The target is peptidyl-tRNA hydrolase from Rhabditida.

Target sequence: MGGIHSTNVINRQHKMVFVVNMSLKMGAGKLAAQVGHATLGVYRLAQRSEDGQHALDAWRISGEMKVVVKGHNTETLLDFFKQAKDLGLFAYIVSDAGRTQIPAGSRTVLGIFGPTHLVDLVTGELKLL

Starting minibinder sequence: NKFDAEEEIRSFARALQTILRRIRKNAGDEKKLKRLKKLAKKLIRYFARDFPRKLREALEAAQ

Predicted complex (target, then binder):
């Protein structure tokens, strides 16, 4: 798995992107915990396939790039979830367990993992958090 | 970030295969087909415009 002239240099061929549901107005601590849940969720999903394991290995070696971006609302998260799956990316959506005042089942963070150029086709126009 | 043309070709092939399979599977779902076709167009545009430029640049750097 190499480029034309470089197979040994750290590269960011893969990244993990987190789309945060801004409509829920989560405080920083809750938001951070939800991103943590999304990280584990999408990581474990990718571990289930050989292609995912190879992608995770490449990602891990290159510094485990993670990018957090703003999603407008639940509908936006669900739409991007569908797009990611249609491209064959690994995607995991976190639902809140109802431990706060947010309704149980609220979609808080969408995690997407895969090749950078494909992930960017889904989320590339979203603003950084 | 270093450009890896072989990986982009493999990932393009997988993504396109997934989209085409889902288009066939959802022939009766107009809304889903519209979404899938729009996504396929984005993927095709990347491979028709961005990928050849990136590949050409990488080949020139190899000389």
């Amino acid at each position: 798995m190499g480029g034309i002239h470089s197979t040994n240099v750290i590269n960011r061929q893969h990244k993990m992107v987190f789309v945060v549901n801004m409509s829920l107005k989560m405080g920083a601590g809750k938001l951070a915990a939800q991103v943590g849940h999304a990280t584990l969720g999408v990581y474990r999903l990718a571990q289930r396939s050989e292609d995912g394991q190879h992608a995770l290995d490449a990602w891990r070696i290159s510094g485990e790039m993670k990018v957090v971006v703003k999603g407008h609302n639940t509908e936006t998260l669900l739409d991007f979830f569908k797009q990611a799956k249609d491209l064959g990316l690994f995607a995991y959506i976190v639902s809140d367990a109802g431990r706060t005042q947010i309704p149980a089942g609220s979609r808080t963070v969408l995690g997407i993992f895969g090749p950078t150029h494909l992930v960017d086709l889904v989320t590339g126009e979203l603003k950084l958090l | 970030n270093k450009f890896d043309a072989e990986e982009e070709i493999r990932s393009f092939a997988r993504a396109l295969q997934t989209i085409l399979r889902r288009i066939r599977k959802n022939a009766g779902d107009e809304k889903k087909l519209k979404r899938l076709k729009k996504l396929a167009k984005k993927l095709i545009r990347y491979f028709a415009r961005d990928f050849p430029r990136k590949l050409r640049e990488a080949l020139e750097a190899a000389q």

Every structure and outcome here comes from computation, and none from a laboratory measurement.

The first candidate changes the binder's lysine 41 to arginine, and the predicted effect on binding is neutral. Neither side chain makes steady contact with the target from this spot on helix 2, and the charge is conserved. A salt bridge from binder Arg14 to target Asp51 disappears at no evident cost. The starting design remains the reference.

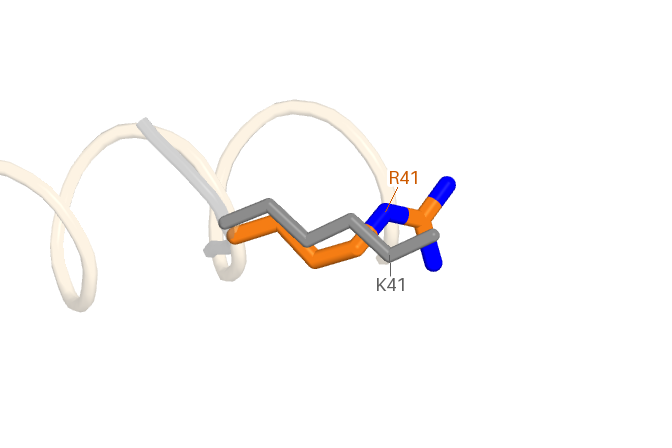
Lysine 41 to arginine, with the old side chain gray, the new one orange, and no target residue (blue in these close-ups) near enough to draw. Only one of the repeated predictions is pictured each time, with dashes for its possible hydrogen bonds; some don't hold up in repeat predictions, and the text doesn't count them.

Changing isoleucine 19 to threonine, arginine 22 to leucine and leucine 55 to phenylalanine is likely very detrimental to binding. No reliable complex emerges, and the swaps are dropped. In the reference, Arg22 on helix 1 lies against target Lys85 and forms a salt bridge with target Asp86, a charge pairing that leucine cannot supply. Ile19 only grazes the target and Leu55 has no steady contact, so Arg22 is the natural suspect, though it is not tested alone.

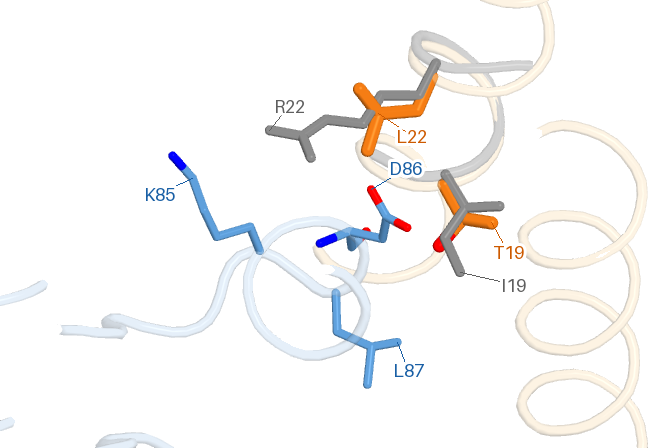
Arginine 22 to leucine and isoleucine 19 to threonine, overlaid on the reference pose near target Lys85, Asp86 and Leu87.

Once alanine 58 is changed to serine, the modelled interaction is preserved. This position, late in helix 2, has no lasting contact with the target before or after, so the added hydroxyl has no apparent partner there. The reference stays.

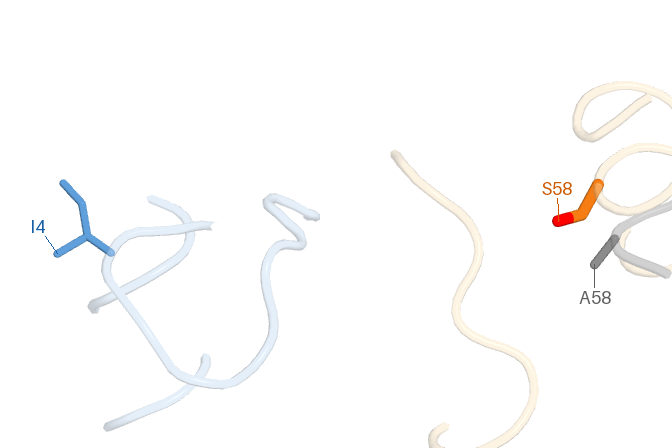
Alanine 58 to serine, with target Ile4.

With isoleucine 19 to arginine, arginine 35 to tyrosine and leucine 59 to isoleucine, predicted binding suffers badly. The binder has no dependable placement, and the candidate is discarded. Arg35 normally reaches from helix 2 to form a salt bridge with target Asp86, which uncharged tyrosine cannot reproduce. Arginine at 19 also puts a long, charged chain in a hydrophobic position at the edge of target Asp86 and Leu87. Either could matter, while Leu59 has no steady contact to lose.

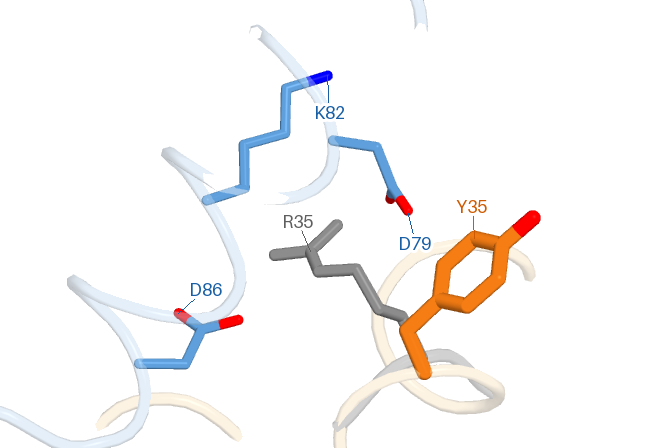
Arginine 35 to tyrosine, overlaid on the reference pose near target Asp79, Lys82 and Asp86.

The computed effect of alanine 5 to aspartate together with lysine 42 to threonine is strongly negative. The complex becomes uncertain, and neither swap is kept. Ala5 makes no regular contact, but Lys42 on helix 2 hydrogen bonds to the backbone of target Leu121. Threonine is probably too short to span that gap.

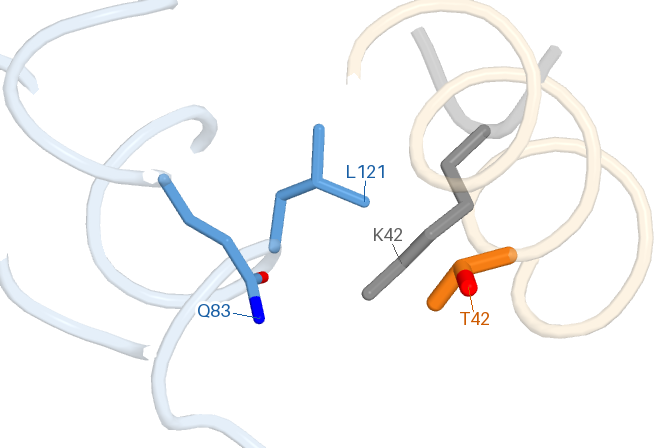
Lysine 42 to threonine, with target Gln83 and Leu121.

Lysine 42 to valine, on its own, is likely very damaging to binding relative to the reference. Again no trustworthy pose is found, and the swap is rejected. Valine has no side-chain donor for the backbone of target Leu121. Like threonine, it is also short and branched near the main chain, which helices accommodate less readily. Position 42 appears to need lysine's reach and polar tip, and their loss could be enough to explain the previous candidate.

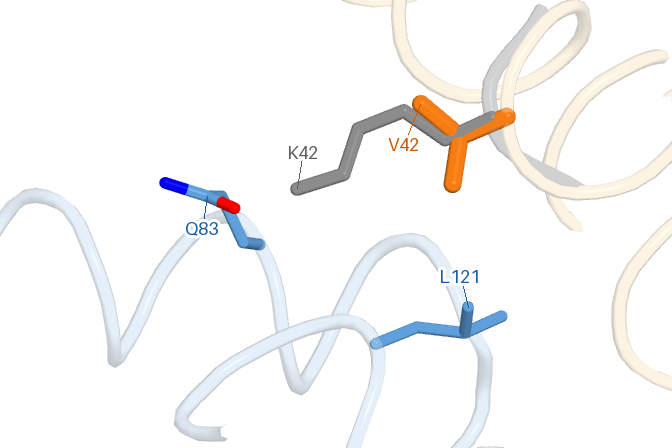
Lysine 42 to valine, with target Gln83 and Leu121.

After alanine 5 to glycine and glutamate 6 to leucine, the predicted interaction holds about level. Both positions lie at the beginning of helix 1, and neither engages the target steadily in either form. Added flexibility and a lost charge seem tolerable here, but the reference is unchanged.

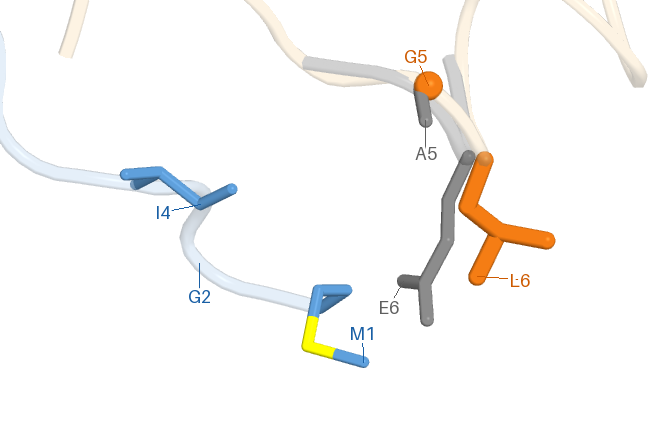
Glutamate 6 to leucine and alanine 5 to glycine, with target Met1, Gly2 and Ile4.

As for lysine 2 to proline, computed binding is essentially unaffected. Lys2, in the binder's opening loop, has a backbone hydrogen bond to target Gln13, whereas proline merely brushes target Ile10. Binder Arg14 again loses its salt bridge to target Asp51. Neither link seems essential, and the reference stands.

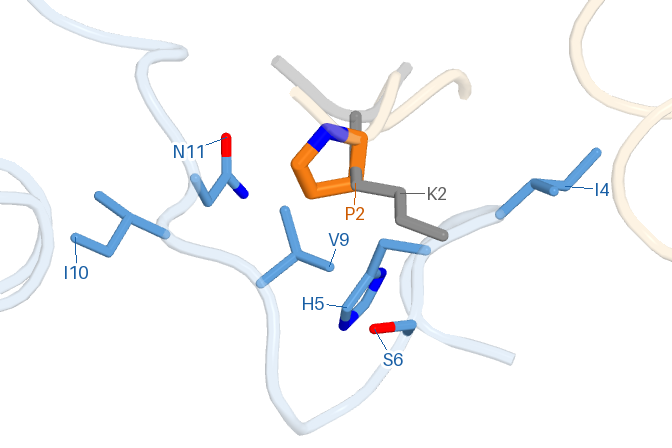
Lysine 2 to proline, with target Ile4, His5, Ser6, Val9, Ile10 and Asn11.

The predicted effect of phenylalanine 3 to histidine, arginine 22 to glutamine and leucine 55 to phenylalanine is negative. Gln22 only skims target Asp86, giving up arginine's salt bridge and its packing against target Lys85. His3 loses a faint contact with target Gln13, and Phe55 finds no steady partner. The binder shifts, and its Arg14 parts from target Asp51. These swaps are dropped. Both candidates lacking Arg22 point to a need for positive charge there, although both also carry Phe55.

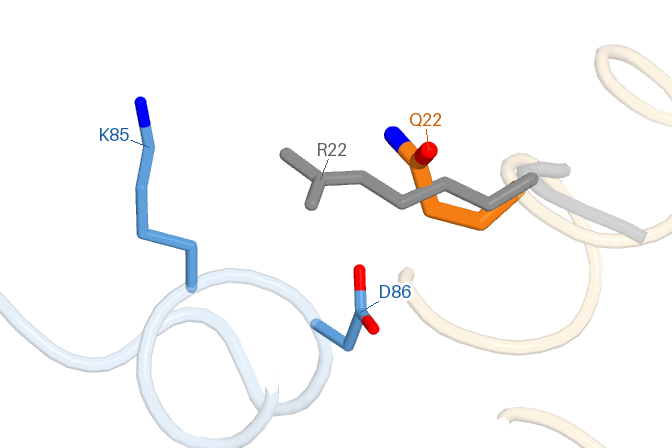
Arginine 22 to glutamine, with target Lys85 and Asp86.

Combining asparagine 1 to glutamine, arginine 35 to leucine and leucine 43 to proline is expected to harm binding severely. No convincing pose results, so the reference stays. Asn1 has only glancing contact with target Asn11 and Arg12, making the other swaps likelier causes. Leucine at 35 cannot pair charges with target Asp86. Proline at 43 replaces a side chain resting on target Leu121 and, lacking a backbone amide hydrogen, may distort helix 2.

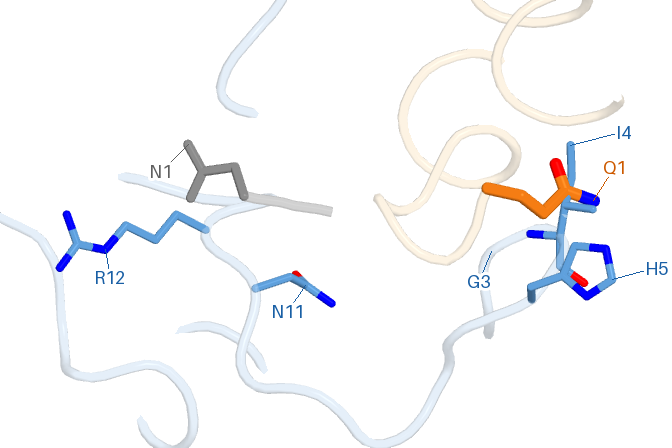
Asparagine 1 to glutamine, overlaid on the reference pose near target Gly3, Ile4, His5, Asn11 and Arg12.

Once leucine 39 is changed to valine, the modelled interaction is strengthened. Valine, in the middle of helix 2, packs against target Gln83 and Leu87 just as leucine does. The gains appear nearby: binder Lys42 adds a hydrogen bond to target Gln83, and binder Leu43 now meets target Leu87. A smaller hydrophobic side chain may let these neighbors settle against the target. The bridge from binder Arg14 to target Asp51 is lost, yet this candidate becomes the reference.

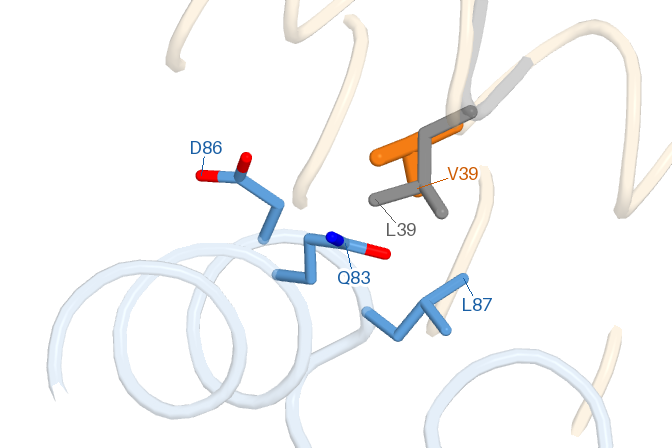
Leucine 39 to valine, with target Gln83, Asp86 and Leu87.

With arginine 14 to tyrosine, leucine 36 to arginine and tyrosine 46 to phenylalanine, predicted binding suffers heavily. Tyr14 trades a faint contact with target Asp51 for packing on Gly88, Arg36 adds a salt bridge to target Asp86, and binder Ile19 also settles against that aspartate. However, Phe46 keeps target His117 but loses Leu121. Binder Leu43 also leaves target Leu121, and binder Ser11 loses its hydrogen bond to target His117. The losses at this end of the site seem to outweigh the extra bridge, though no single swap can be blamed. None is kept.

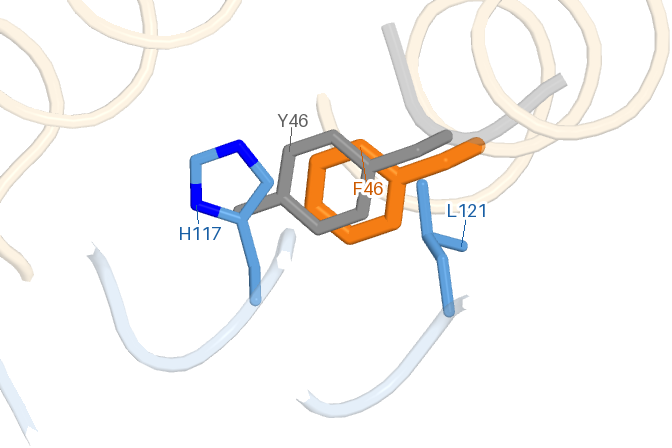
Tyrosine 46 to phenylalanine, with target His117 and Leu121.

The computed effect of serine 11 to aspartate plus lysine 38 to arginine is positive. Asp11 on helix 1 retains serine's contact with target Pro115 and hydrogen bond to His117, and now packs against that histidine too. Arg38 forms a salt bridge with target Asp79, where lysine has no steady contact. Binder Glu7 also pairs with target Arg12 and binder Lys2 meets target Asn11, while binder Thr18 leaves target Gly88. Both new side chains suit their partners, so either or both may be responsible. Both enter the reference, joining Val39.

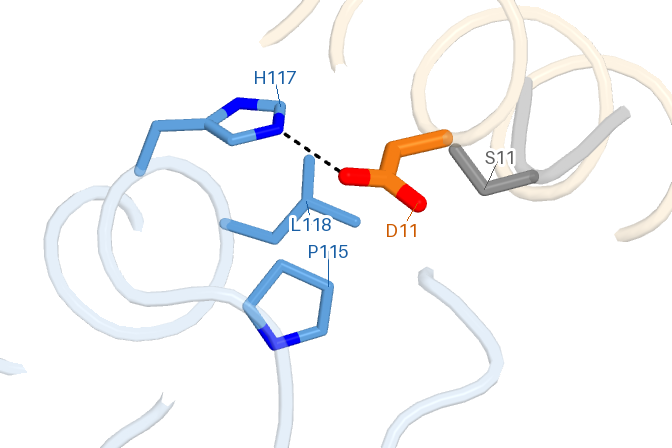
Serine 11 to aspartate, with target Pro115, His117 and Leu118.

Changing glutamate 8 to valine, valine 39 to asparagine and leucine 55 to phenylalanine is likely very detrimental to binding. Val8 still rests on target His117, but Phe55 loses the contact with target Ile4 that leucine has in this reference. Asn39 hydrogen bonds to target Asp86 while abandoning Leu87, a hydrophobic partner poorly suited to its amide. The pose moves, bringing binder Ile19 onto target Leu87 and separating binder Glu7 from target Arg12 and binder Lys2 from target Asn11. Polarity at 39 is a plausible contributor, and the candidate is set aside.

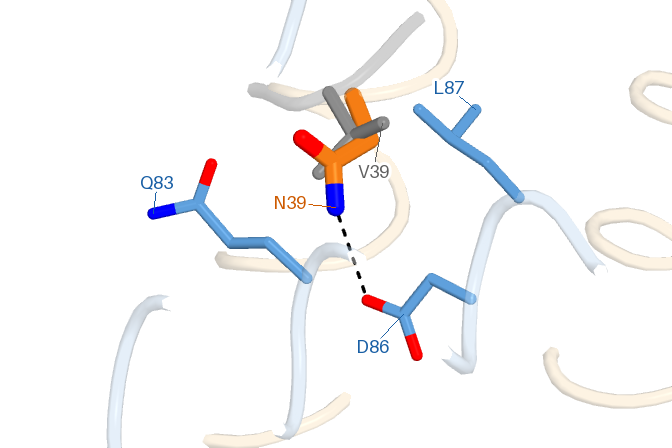
Valine 39 to asparagine, with target Gln83, Asp86 and Leu87.

Once valine 39 is changed to serine, the predicted interaction is undermined. Serine only grazes target Gln83, Asp86 and Leu87, all of which valine packs against. Binder Leu43 also loses target Leu87, and binder Ile19 arriving there does not compensate. Smaller is therefore not always better: position 39 seems to need enough nonpolar bulk to fill its space. Valine stays.

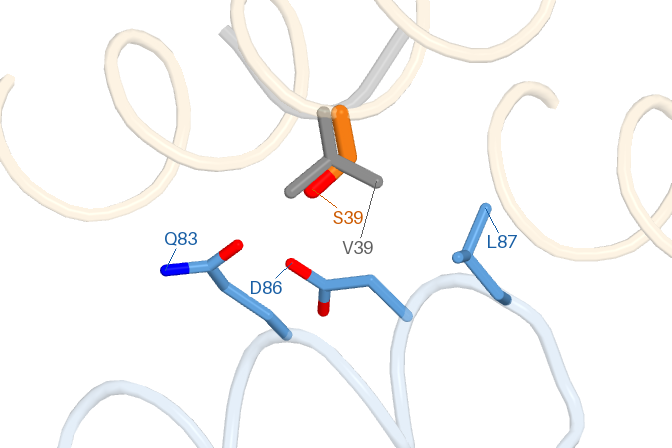
Valine 39 to serine, with target Gln83, Asp86 and Leu87.

For threonine 18 to asparagine, leucine 55 to tyrosine and alanine 58 to serine, computed binding improves. Where Thr18 on helix 1 simply rests on target Asp86, Asn18 hydrogen bonds to the backbone of target Lys85 and Asp86 and packs against Gly88. An amide is well suited to the exposed backbone at the end of a target helix. Tyr55 and Ser58 make no steady contact, and binder positions 55, 2 and 15 lose target Ile4, Asn11 and Leu118, respectively. Asn18 offers the most visible explanation but is not isolated. All three swaps pass into the reference.

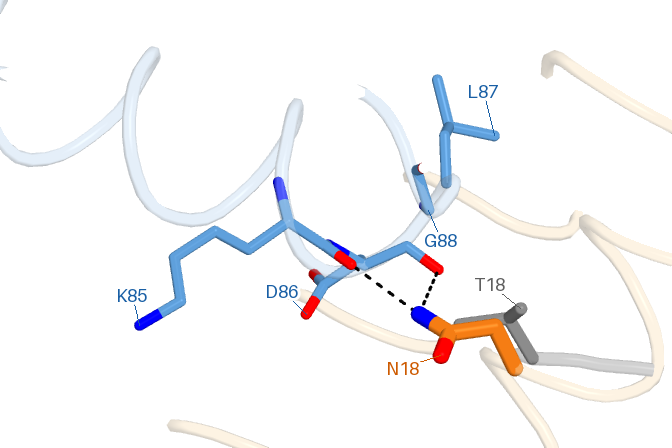
Threonine 18 to asparagine, with target Lys85, Asp86, Leu87 and Gly88.

The effect of lysine 37 to leucine on modelled binding is neutral. Neither residue engages the target steadily from this part of helix 2. The pose shifts, so that binder Tyr46 meets target Leu121 and binder Arg35 moves away from the like charge of target Lys82. These changes look helpful but bring no clear gain, and the reference is retained.

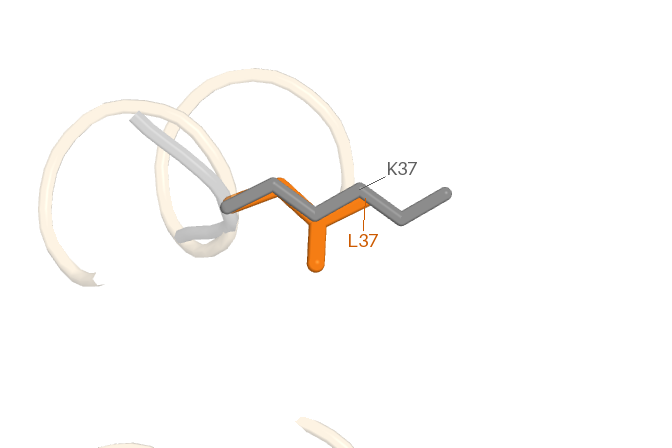
Lysine 37 to leucine, with no target residue close enough to draw.

Asparagine 18 to threonine together with alanine 62 to glutamate is likely neutral for binding. Thr18 gives up the backbone hydrogen bonds and packs against target Leu87 and Gly88, while position 62 stays clear of the target. Binder Arg35 again moves away from target Lys82. Asparagine's hydrogen bonds thus appear replaceable, which leaves the earlier gain from the swaps at 18, 55 and 58 without a clear explanation in the contacts. The reference stays.

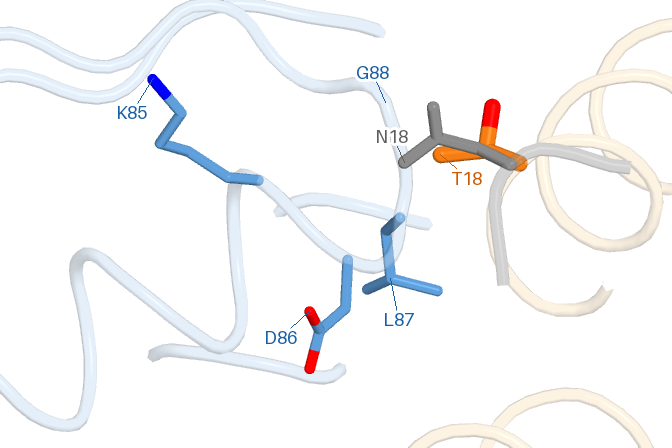
Asparagine 18 to threonine, with target Lys85, Asp86, Leu87 and Gly88.

The best design overall carries Asp11, Asn18, Arg38, Val39, Tyr55 and Ser58. It is predicted to bind far better than the starting design, with a confidently modelled interface.

Final sequence: NKFDAEEEIRDFARALQNILRRIRKNAGDEKKLKRLKRVAKKLIRYFARDFPRKYRESLEAAQ

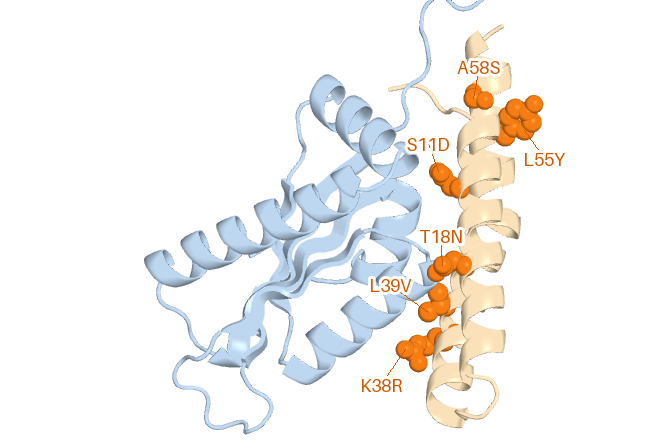
The whole final complex, with the target pale blue, the binder pale orange, and side chains that differ from the start as orange spheres.

Against this target, the predictions favor a hydrophobic center with well-matched polar groups around it. Binder Ala15, Val39 and Leu43 gather on target Leu87, with Leu43 also reaching target Leu121. The clearest evidence comes from single swaps: position 39 prefers compact, nonpolar valine to leucine or serine, and position 42 favors lysine, which is long enough to hydrogen bond to target Gln83 and the backbone of Leu121.

Grouped swaps give less certain support for arginines at binder positions 22 and 35 facing target Asp86, and at 38 facing target Asp79. They also favor aspartate at 11, which hydrogen bonds to target His117 and forms a salt bridge with target Arg12 in the final model. Binder Glu8, Tyr46 and Phe47 pack around the same histidine, and position 18 accepts asparagine or threonine beside target Gly88.

The predictions argue against short, branched residues at 42, polar ones at 39, uncharged ones at 22 or 35, and proline within helix 2. Binder positions 2, 6, 37, 41, 58 and 62 tolerate the swaps tried, and an added salt bridge or hydrogen bond is no assurance of better predicted binding when established contacts are lost along the way.